# Nanobody replacements against a DUF1659 protein

The target is a DUF1659 domain-containing protein from Bacillota.

Target sequence: MALSSTTIATDLVLVMDNGVGASGQVLTKARKYGAVKTTAVNNDIYAVAQIISGLQDQSLVAVQRKDTVEIENF

Starting nanobody, numbered sequentially along the chain: QVQLQESGGGLVQAGGSLRLSCAASGSTSGISIMGWYRQAPGKLRELVAAIDSDGGTSYADSVKGRFTISRDNAKNTVYLQMNSLKAEDTAVYYCNALTEERGLYDLYWGQGTQVTVSS

Predicted structure:
């Protein structure tokens, strides 16, 4: 009995600067932008994020990838 | 599949100019954005310029006013006009293409072309 996992989706999330809150705290906003191939490497994920944020004139704070993983028993 | 081929790199004196070209072939209908990255030895690859299908452009602060990206959609070709070159512009320049279909992005890279700026 062996469990295996397969990444079935990878979502691109851009974390943008969202100004300063009422008490002076730095605010951010996470925005799901779309999907990338599940085989995308992190360097390419980051490159996609840079291109999108640059063309939208937005300050990129962080890049996240959300992997949806399916676990199966073989 | 998208294949990208850069050309136009070489050796140039500081203050000089070069024009890079990148021709896309293969399944090019999904290309929404094309652009240029560069990588100097020992450094991370950095975004230099990008252009979308509507002609919108973005530039790194270090190249604004000196570099101009342009696109010939009929030829699936992007250009980078590099003026007032500096030694710190020395790098391998990579073309890229971002394809998009219904929110699914895929990124393709060229093999790179060397730009060397001598003082």
């Amino acid at each position: 009995m062996a469990l295996s996992s397969t990444t079935i989706a990878t979502d691109l999330v851009l974390v943008m600067d969202n100004g300063v809150g009422a008490s002076g705290q730095v605010l951010t906003k996470a925005r799901k932008y779309g999907a990338v191939k599940t085989t995308a490497v992190n360097n390419d994920i980051y490159a996609v994020a840079q291109i999108i944020s640059g063309l939208q004139d937005q300050s990129l704070v962080a890049v996240q990838r959300k992997d949806t993983v399916e676990i199966e028993n073989f | 599949q998208v294949q990208l081929q850069e050309s136009g790199g070489g050796l140039v004196q500081a203050g000089g100019s070069l024009r890079l070209s990148c021709a896309a072939s293969g399944s090019t209908s999904g290309i929404s954005i094309m652009g240029w990255y560069r990588q100097a030895p020992g450094k991370l690859r950095e975004l230099v310029a990008a252009i979308d299908s509507d002609g919108g452009t973005s530039y790194a602060d270090s190249v604004k006013g000196r570099f101009t990206i342009s696109r010939d959609n009929a030829k699936n070709t992007v250009y980078l006009q590099m003026n007032s070159l500096k030694a710190e512009d020395t790098a391998v320049y990579y073309c890229n293409a971002l394809t998009e279909e219904r929110g699914l992005y895929d990124l393709y890279w060229g093999q790179g072309t060397q730009v060397t700026v001598s003082s």

Nothing here is measured: the structures and all effects on binding are model predictions.

## Trial 1: D52F/S58F

Both replacements lie in the binder's CDR2. D52 grazes target L55, while S58 rests against target G54 and L55 and hydrogen-bonds to the G54 backbone.

Following D52F/S58F, the binder is predicted to bind much more weakly than the starting design, which remains the baseline, the best design so far. No reliable pose emerges. Two rings may crowd this part of the target helix, but their effects cannot be separated.

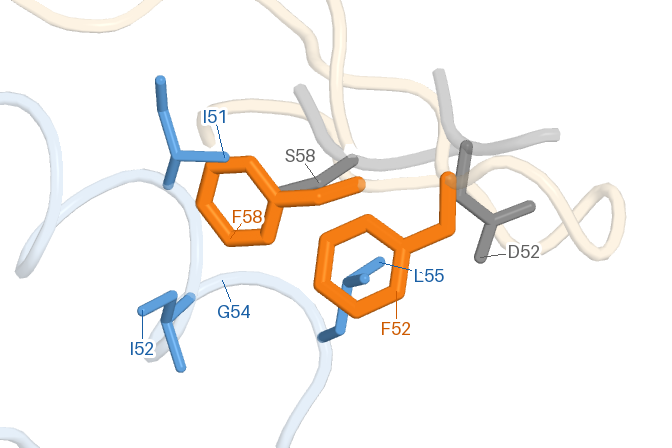
D52F/S58F near target I51, I52, G54 and L55, with old side chains gray, new ones orange and target residues blue. Throughout, dashed lines are the polar contacts of just the one model drawn; a bond that most other predictions lack is treated as absent in the text.

## Trial 2: T57L

T57, also in CDR2, makes only glancing contact with target L55.

Predicted binding after T57L is about the same, and the baseline stays. Leucine reaches L55 no better, so its extra hydrophobic surface probably goes unused. Binder Y37 loses its hydrogen bond to target Q50 at no evident cost.

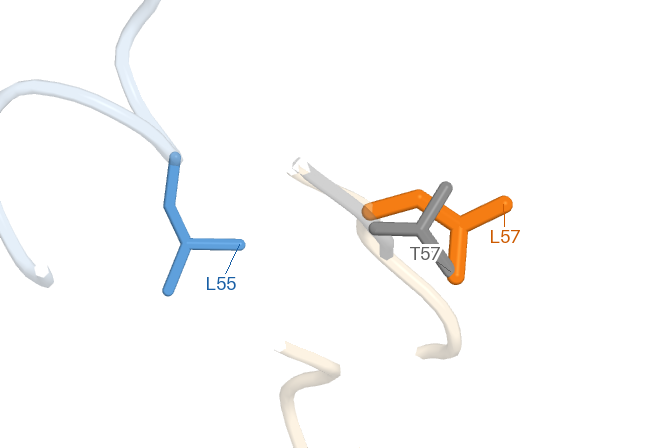
T57L beside target L55.

## Trial 3: L104R

L104 in CDR3 lies against target A35 and V36, where a strand runs into a loop.

Computed affinity after L104R stands below that of the baseline, so leucine stays. The variant cannot be placed with confidence. Arginine may suit this nonpolar patch poorly, especially with the target's positive K37 nearby.

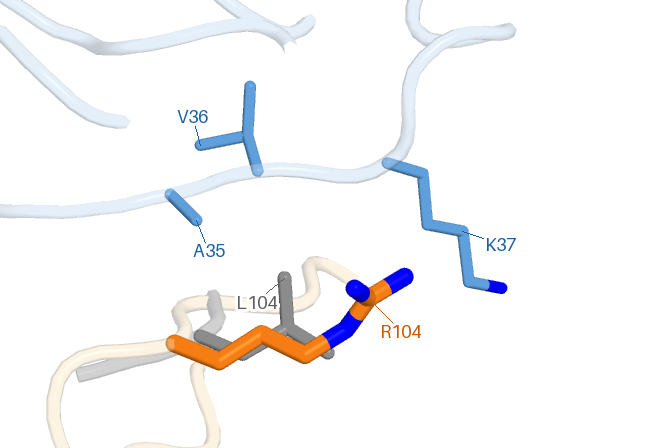
L104R with target A35, V36 and K37.

## Trial 4: I33M/S58F

I33 in CDR1 touches target I51 and L55. S58 contacts target G54 and L55, with a hydrogen bond to the G54 backbone.

The modelled interaction between the target and the I33M/S58F variant benefits, and this becomes the baseline. M33 keeps both contacts and adds target I52, which binder L98 now also reaches. F58 covers G54 and L55 without the hydrogen bond, and the bond from binder Y37 to target Q50 disappears. Broader hydrophobic coverage of the helix probably outweighs those losses, though neither replacement can be credited alone.

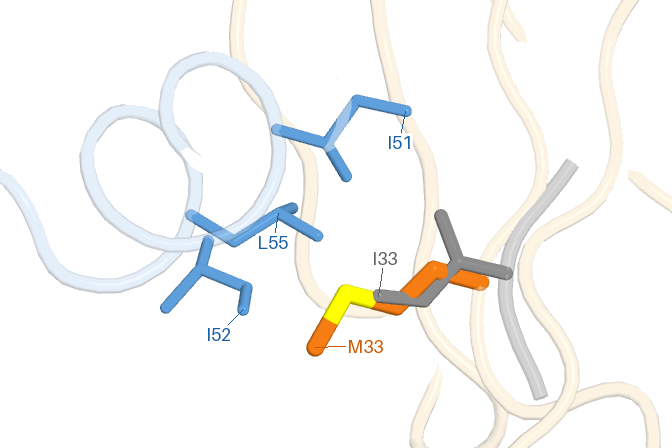
I33M with target I51, I52 and L55.

## Trial 5: L107P

L107 in CDR3 sits against D44 and V48 of the target helix.

As far as binding the target goes, L107P is predicted to be beneficial, and it joins the baseline. Proline touches the same two residues, while contact with target I51 shifts from binder Y37 to A50. These contacts do not explain the gain. Proline restricts the backbone and may hold CDR3 in a suitable shape.

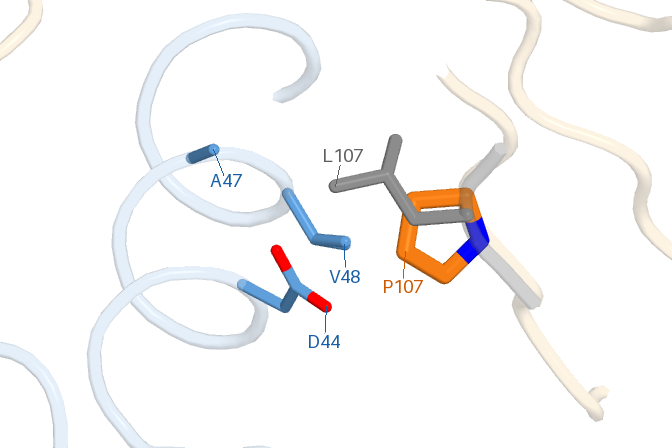
L107P with target D44, A47 and V48.

## Trial 6: D52V

In the current baseline, binder D52 rests against target L55.

Following D52V, the binder is expected to bind much more weakly, so aspartate stays. The model finds no dependable pose. Although valine looks a natural partner for leucine, aspartate may support the shape of CDR2 or need a polar environment, which would also fit trial 1.

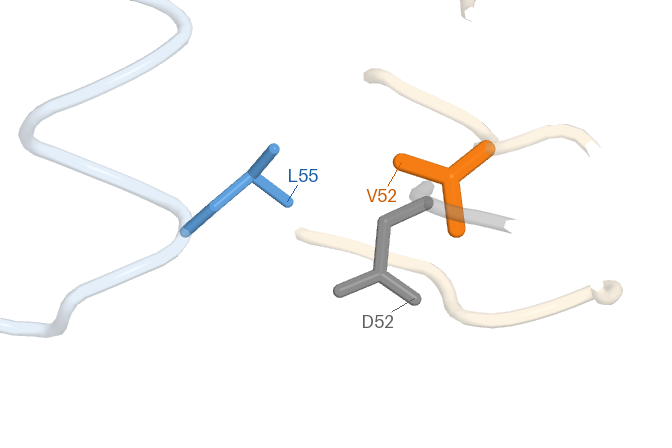
D52V beside target L55.

## Trial 7: Y105F

Y105 in CDR3 touches target Y33, V48 and I52, and pairs backbone to backbone with target A35.

Modelled binding after Y105F is essentially the same, and the baseline keeps tyrosine. Phenylalanine preserves all these contacts, suggesting that the ring and backbone do the work and the hydroxyl adds little.

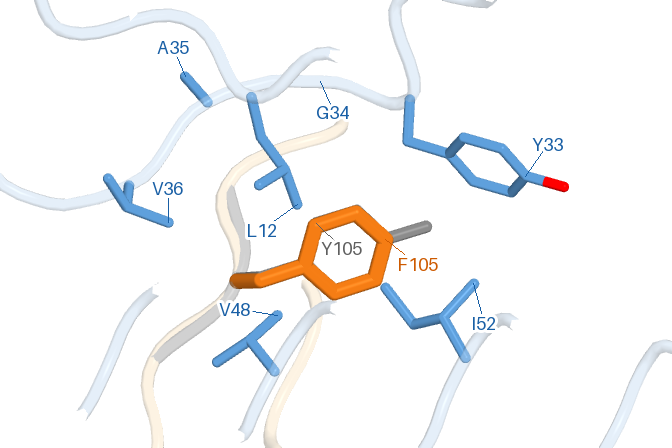
Y105F among target Y33, A35, V48 and I52.

## Trial 8: G56D/L104K

G56 in CDR2 just brushes target L55, and L104 covers target A35 and V36.

Predicted affinity after G56D/L104K stands far below that of the baseline, and both are dropped. D56 still only brushes L55. K104 keeps A35 but loses V36, and the salt bridge from binder D106 to target K37 breaks. A positive charge at 104 again looks unsuitable, though losing glycine's flexibility may also matter.

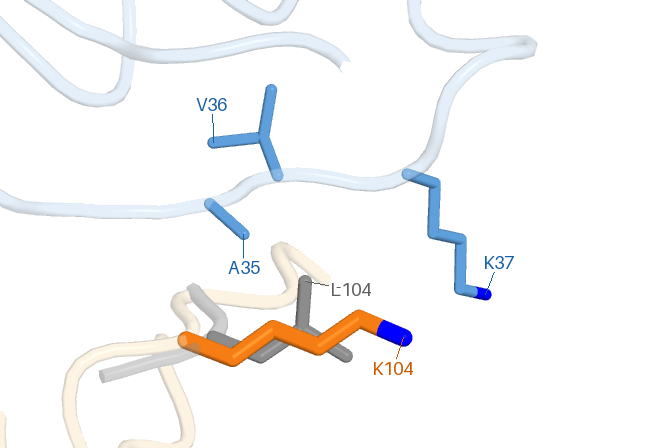
L104K with target A35, V36 and K37.

## Trial 9: F58L/L104R

Binder F58 lies over target G54 and L55, and L104 over target A35 and V36.

The computed interaction between the target and the F58L/L104R variant suffers badly, leaving the baseline unchanged. The binder adopts a different pose, with L58 against target L12, Y33, V36 and V48 and R104 making no consistent contact. Altering two separate contact patches may undermine the original arrangement, and L104R is already unfavorable alone.

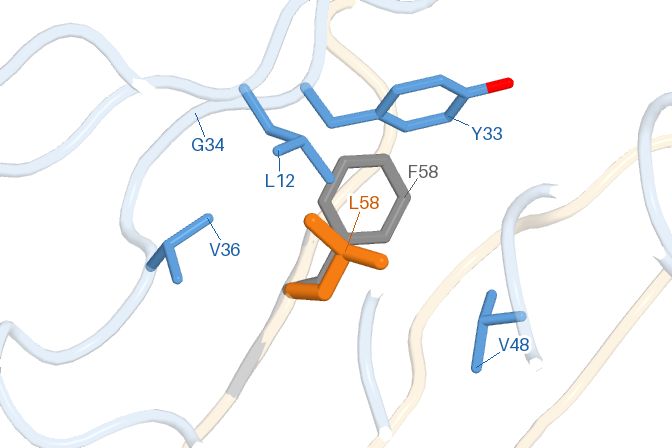
F58L near target L12, Y33, V36 and V48, with the old binder overlaid on the variant's pose.

## Trial 10: M33V/F58Q

Binder M33 spans target I51, I52 and L55, while F58 covers target G54 and L55.

As far as binding the target goes, M33V/F58Q is predicted to be strongly detrimental and is set aside. No pose is convincing. Valine is shorter and glutamine polar, so together they plausibly strip hydrophobic cover from the helix.

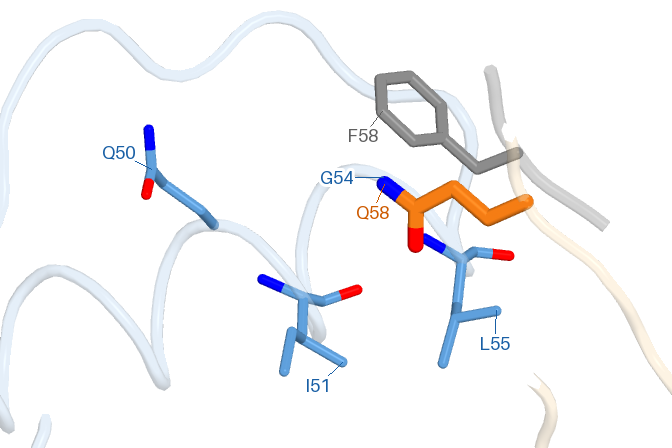
F58Q with target I51, G54 and L55.

## Trial 11: M33I/F58S

This pair restores the starting residues while keeping P107. Beforehand, M33 touches target I51, I52 and L55, and F58 touches target G54 and L55.

Following M33I/F58S, the binder is predicted to bind more weakly, so M33 and F58 stay. I33 misses target I52, and binder D52 loses target L55. S58 regains its hydrogen bond to G54, and binder R45 adds a hydrogen bond to the target N43 backbone and a salt bridge to target D44. These polar gains apparently cannot make up for the lost packing.

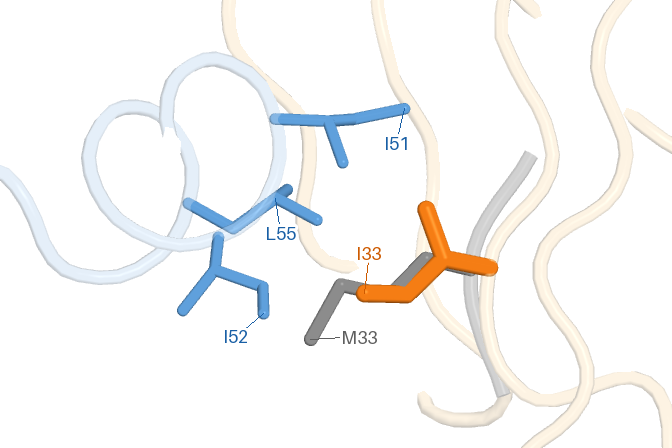
M33I with target I51, I52 and L55.

## Trial 12: D52W/D106E

Binder D52 contacts target L55. D106 in CDR3 lies against target K37 and forms a salt bridge with it.

Expected binding after D52W/D106E is much weaker, and the baseline holds. The pose is uncertain. Glutamate keeps the charge but lengthens the reach, while tryptophan is another hydrophobic residue at 52. That position is suspect given trial 6, but either replacement could contribute.

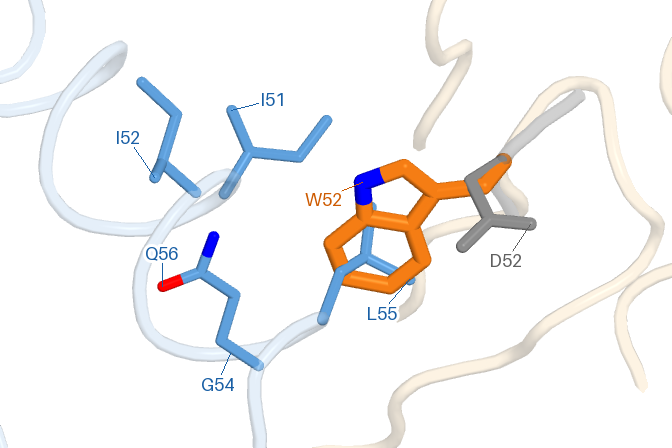
D52W near target I51, I52, G54 and L55, overlaid on the baseline pose.

## Trial 13: L98H/Y105Q

In CDR3, L98 touches target V48 and I52. Y105 touches both as well as target Y33, and its backbone pairs with target A35.

Modelled affinity after L98H/Y105Q stands far below that of the baseline, and neither is kept. No trustworthy complex emerges. Both replacements put polar groups against a hydrophobic surface, where burial probably costs more than it returns.

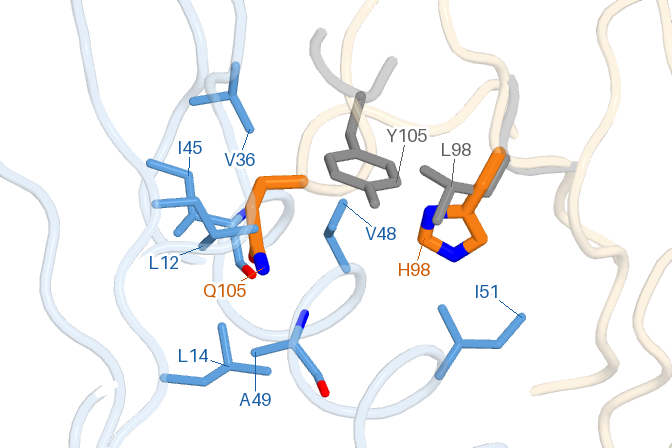
L98H/Y105Q near target L12, V36, V48 and I51, overlaid on the baseline pose.

## Trial 14: G103L/D106G

G103 in CDR3 forms a backbone hydrogen bond with target A35, and D106 makes the salt bridge to target K37.

The predicted interaction between the target and the G103L/D106G variant suffers severely, so the baseline stays. The model cannot settle on a pose. Leucine may obstruct the close backbone approach, and glycine at 106 removes the charge and loosens the loop. Their shares are unknown.

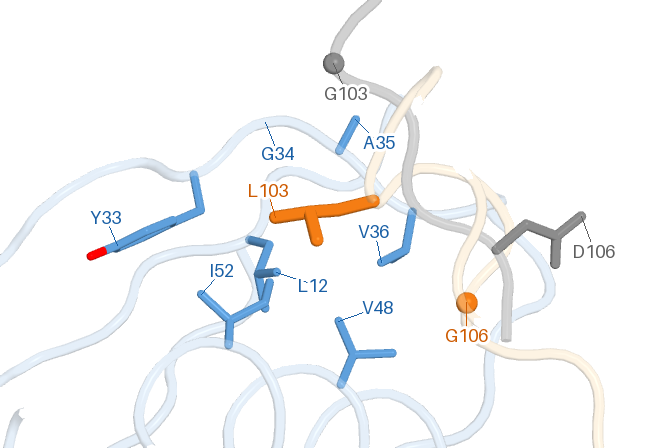
G103L/D106G near target Y33, G34, A35 and V36, overlaid on the baseline pose.

## Trial 15: L98V/Y105F

Binder L98 contacts target V48 and I52. Y105 contacts those two and target Y33, alongside its backbone bond to target A35.

As far as binding the target goes, L98V/Y105F is computed to be beneficial and becomes the baseline. V98 only grazes target V48 and I51. F105 retains V48, I52 and the A35 bond but loses Y33. Since Y105F alone is neutral, the gain likely comes from L98V or the combination. Lighter contacts do not explain it, although valine may give the ring more room.

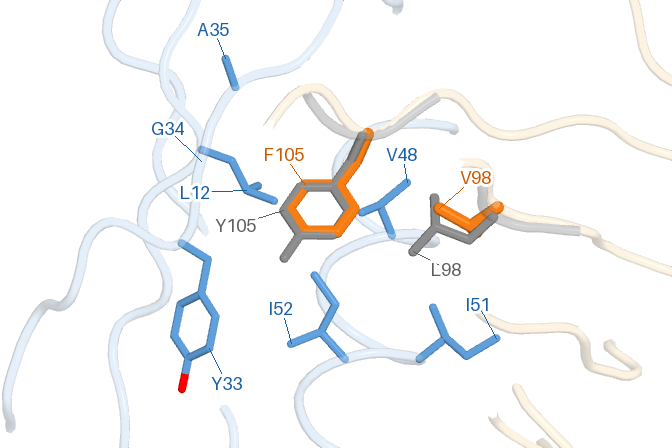
L98V/Y105F with target Y33, A35, V48, I51 and I52.

## Trial 16: V98L/D106N

Binder V98 lightly touches target V48 and I51, and D106 pairs its charge with target K37.

Following V98L/D106N, the binder is expected to bind more weakly, and the baseline is retained. L98 again rests against target V48 and I52. N106 still touches K37 but, being neutral, forms no salt bridge. The lost charge, the reversal at 98 or both could account for the decline.

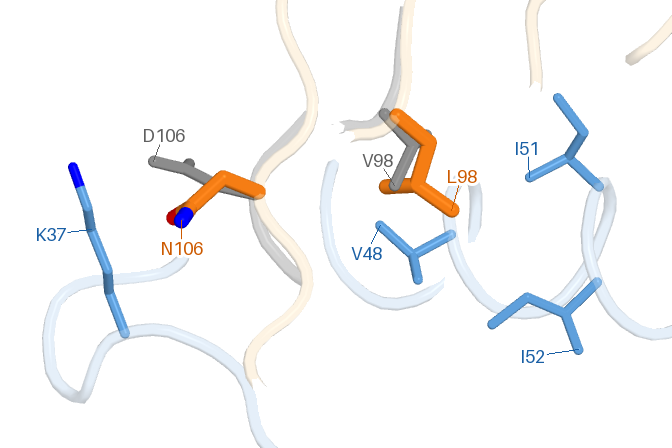
V98L/D106N with target K37, V48, I51 and I52.

## Trial 17: A50F/L104F

A50 in CDR2 sits against target I51 and L55, and L104 against target A35 and V36.

Computed binding after A50F/L104F is much weaker, so neither is carried forward. F50 keeps only I51, F104 keeps only A35, and binder D52 loses target L55. Binder Y37 regains target I51 and its hydrogen bond to Q50, and F105 reaches target G34, without rescuing the design. One or both rings may be too bulky for a close fit.

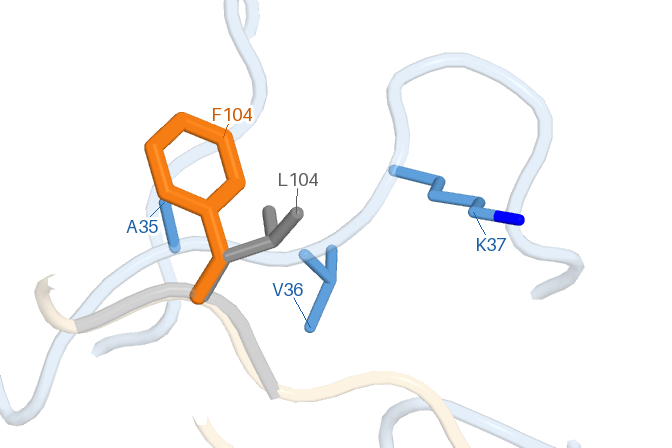
L104F with target A35, V36 and K37.

## Trial 18: G35R/F58L

Binder G35, in CDR1, skims target I51, while F58 covers target G54 and L55.

Predicted affinity after G35R/F58L stands far below that of the baseline, which is unchanged. No credible pose is found. Arginine probably lacks room beside the hydrophobic I51, though F58L, never tested alone, may contribute.

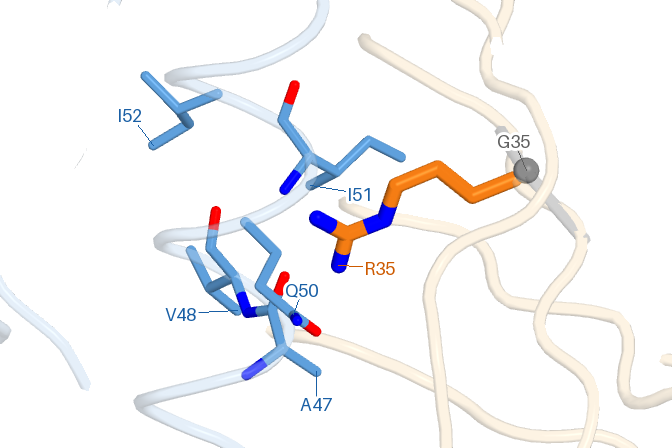
G35R near target A47, V48, Q50 and I51, overlaid on the baseline pose.

## Trial 19: M33W/G103H

Binder M33 contacts target I51, I52 and L55, and the G103 backbone bonds to target A35.

The modelled interaction between the target and the M33W/G103H variant suffers heavily, and the baseline stands. The binder's placement is unresolved. Tryptophan may be too bulky where flexible methionine fits, and histidine, like leucine, may crowd position 103. Neither effect is isolated.

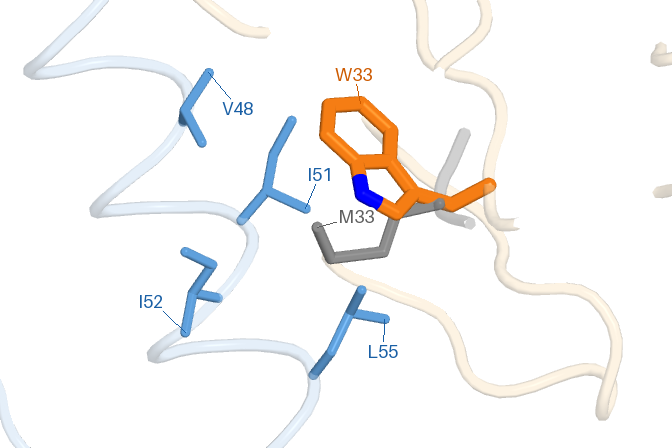
M33W with target V48, I51, I52 and L55.

## The final design

The best design comes from trial 15 and carries I33M/S58F/L98V/Y105F/L107P. It is predicted to bind far better than the start, with moderate confidence in the interface.

Final sequence: QVQLQESGGGLVQAGGSLRLSCAASGSTSGISMMGWYRQAPGKLRELVAAIDSDGGTFYADSVKGRFTISRDNAKNTVYLQMNSLKAEDTAVYYCNAVTEERGLFDPYWGQGTQVTVSS

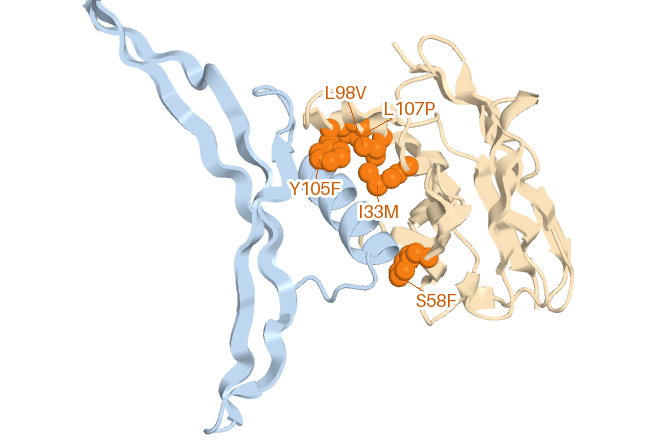
The final complex, with the target pale blue, the binder pale orange and side chains that differ from the start as orange spheres.

## What this target wants from a binder

The predictions favor well-fitted hydrophobic cover of the target helix at V48, I51, I52, G54 and L55. Binder M33 and F58 are favored as a pair, alongside a small A50, valine at 98, an aromatic ring at 105 and proline at 107. The framework completes this face: binder L47 touches target Q50 and I51, while Y37 and W109 hydrogen-bond to the target A47 backbone and D44, respectively.

Along the target strand and loop, the predictions favor backbone bonds from binder G103 and F105 to A35, leucine at 104 against A35 and V36, and aspartate at 106 opposite K37.

The clearest things to avoid in the binder are a hydrophobic replacement for D52 and a positive charge at 104. Paired replacements also argue, less directly, against bulk at 35, 50 and 103, rings at 104, tryptophan at 33, polar residues at 98 and 105, and losing D106. Extra hydrogen bonds or contacts do not by themselves improve predicted binding.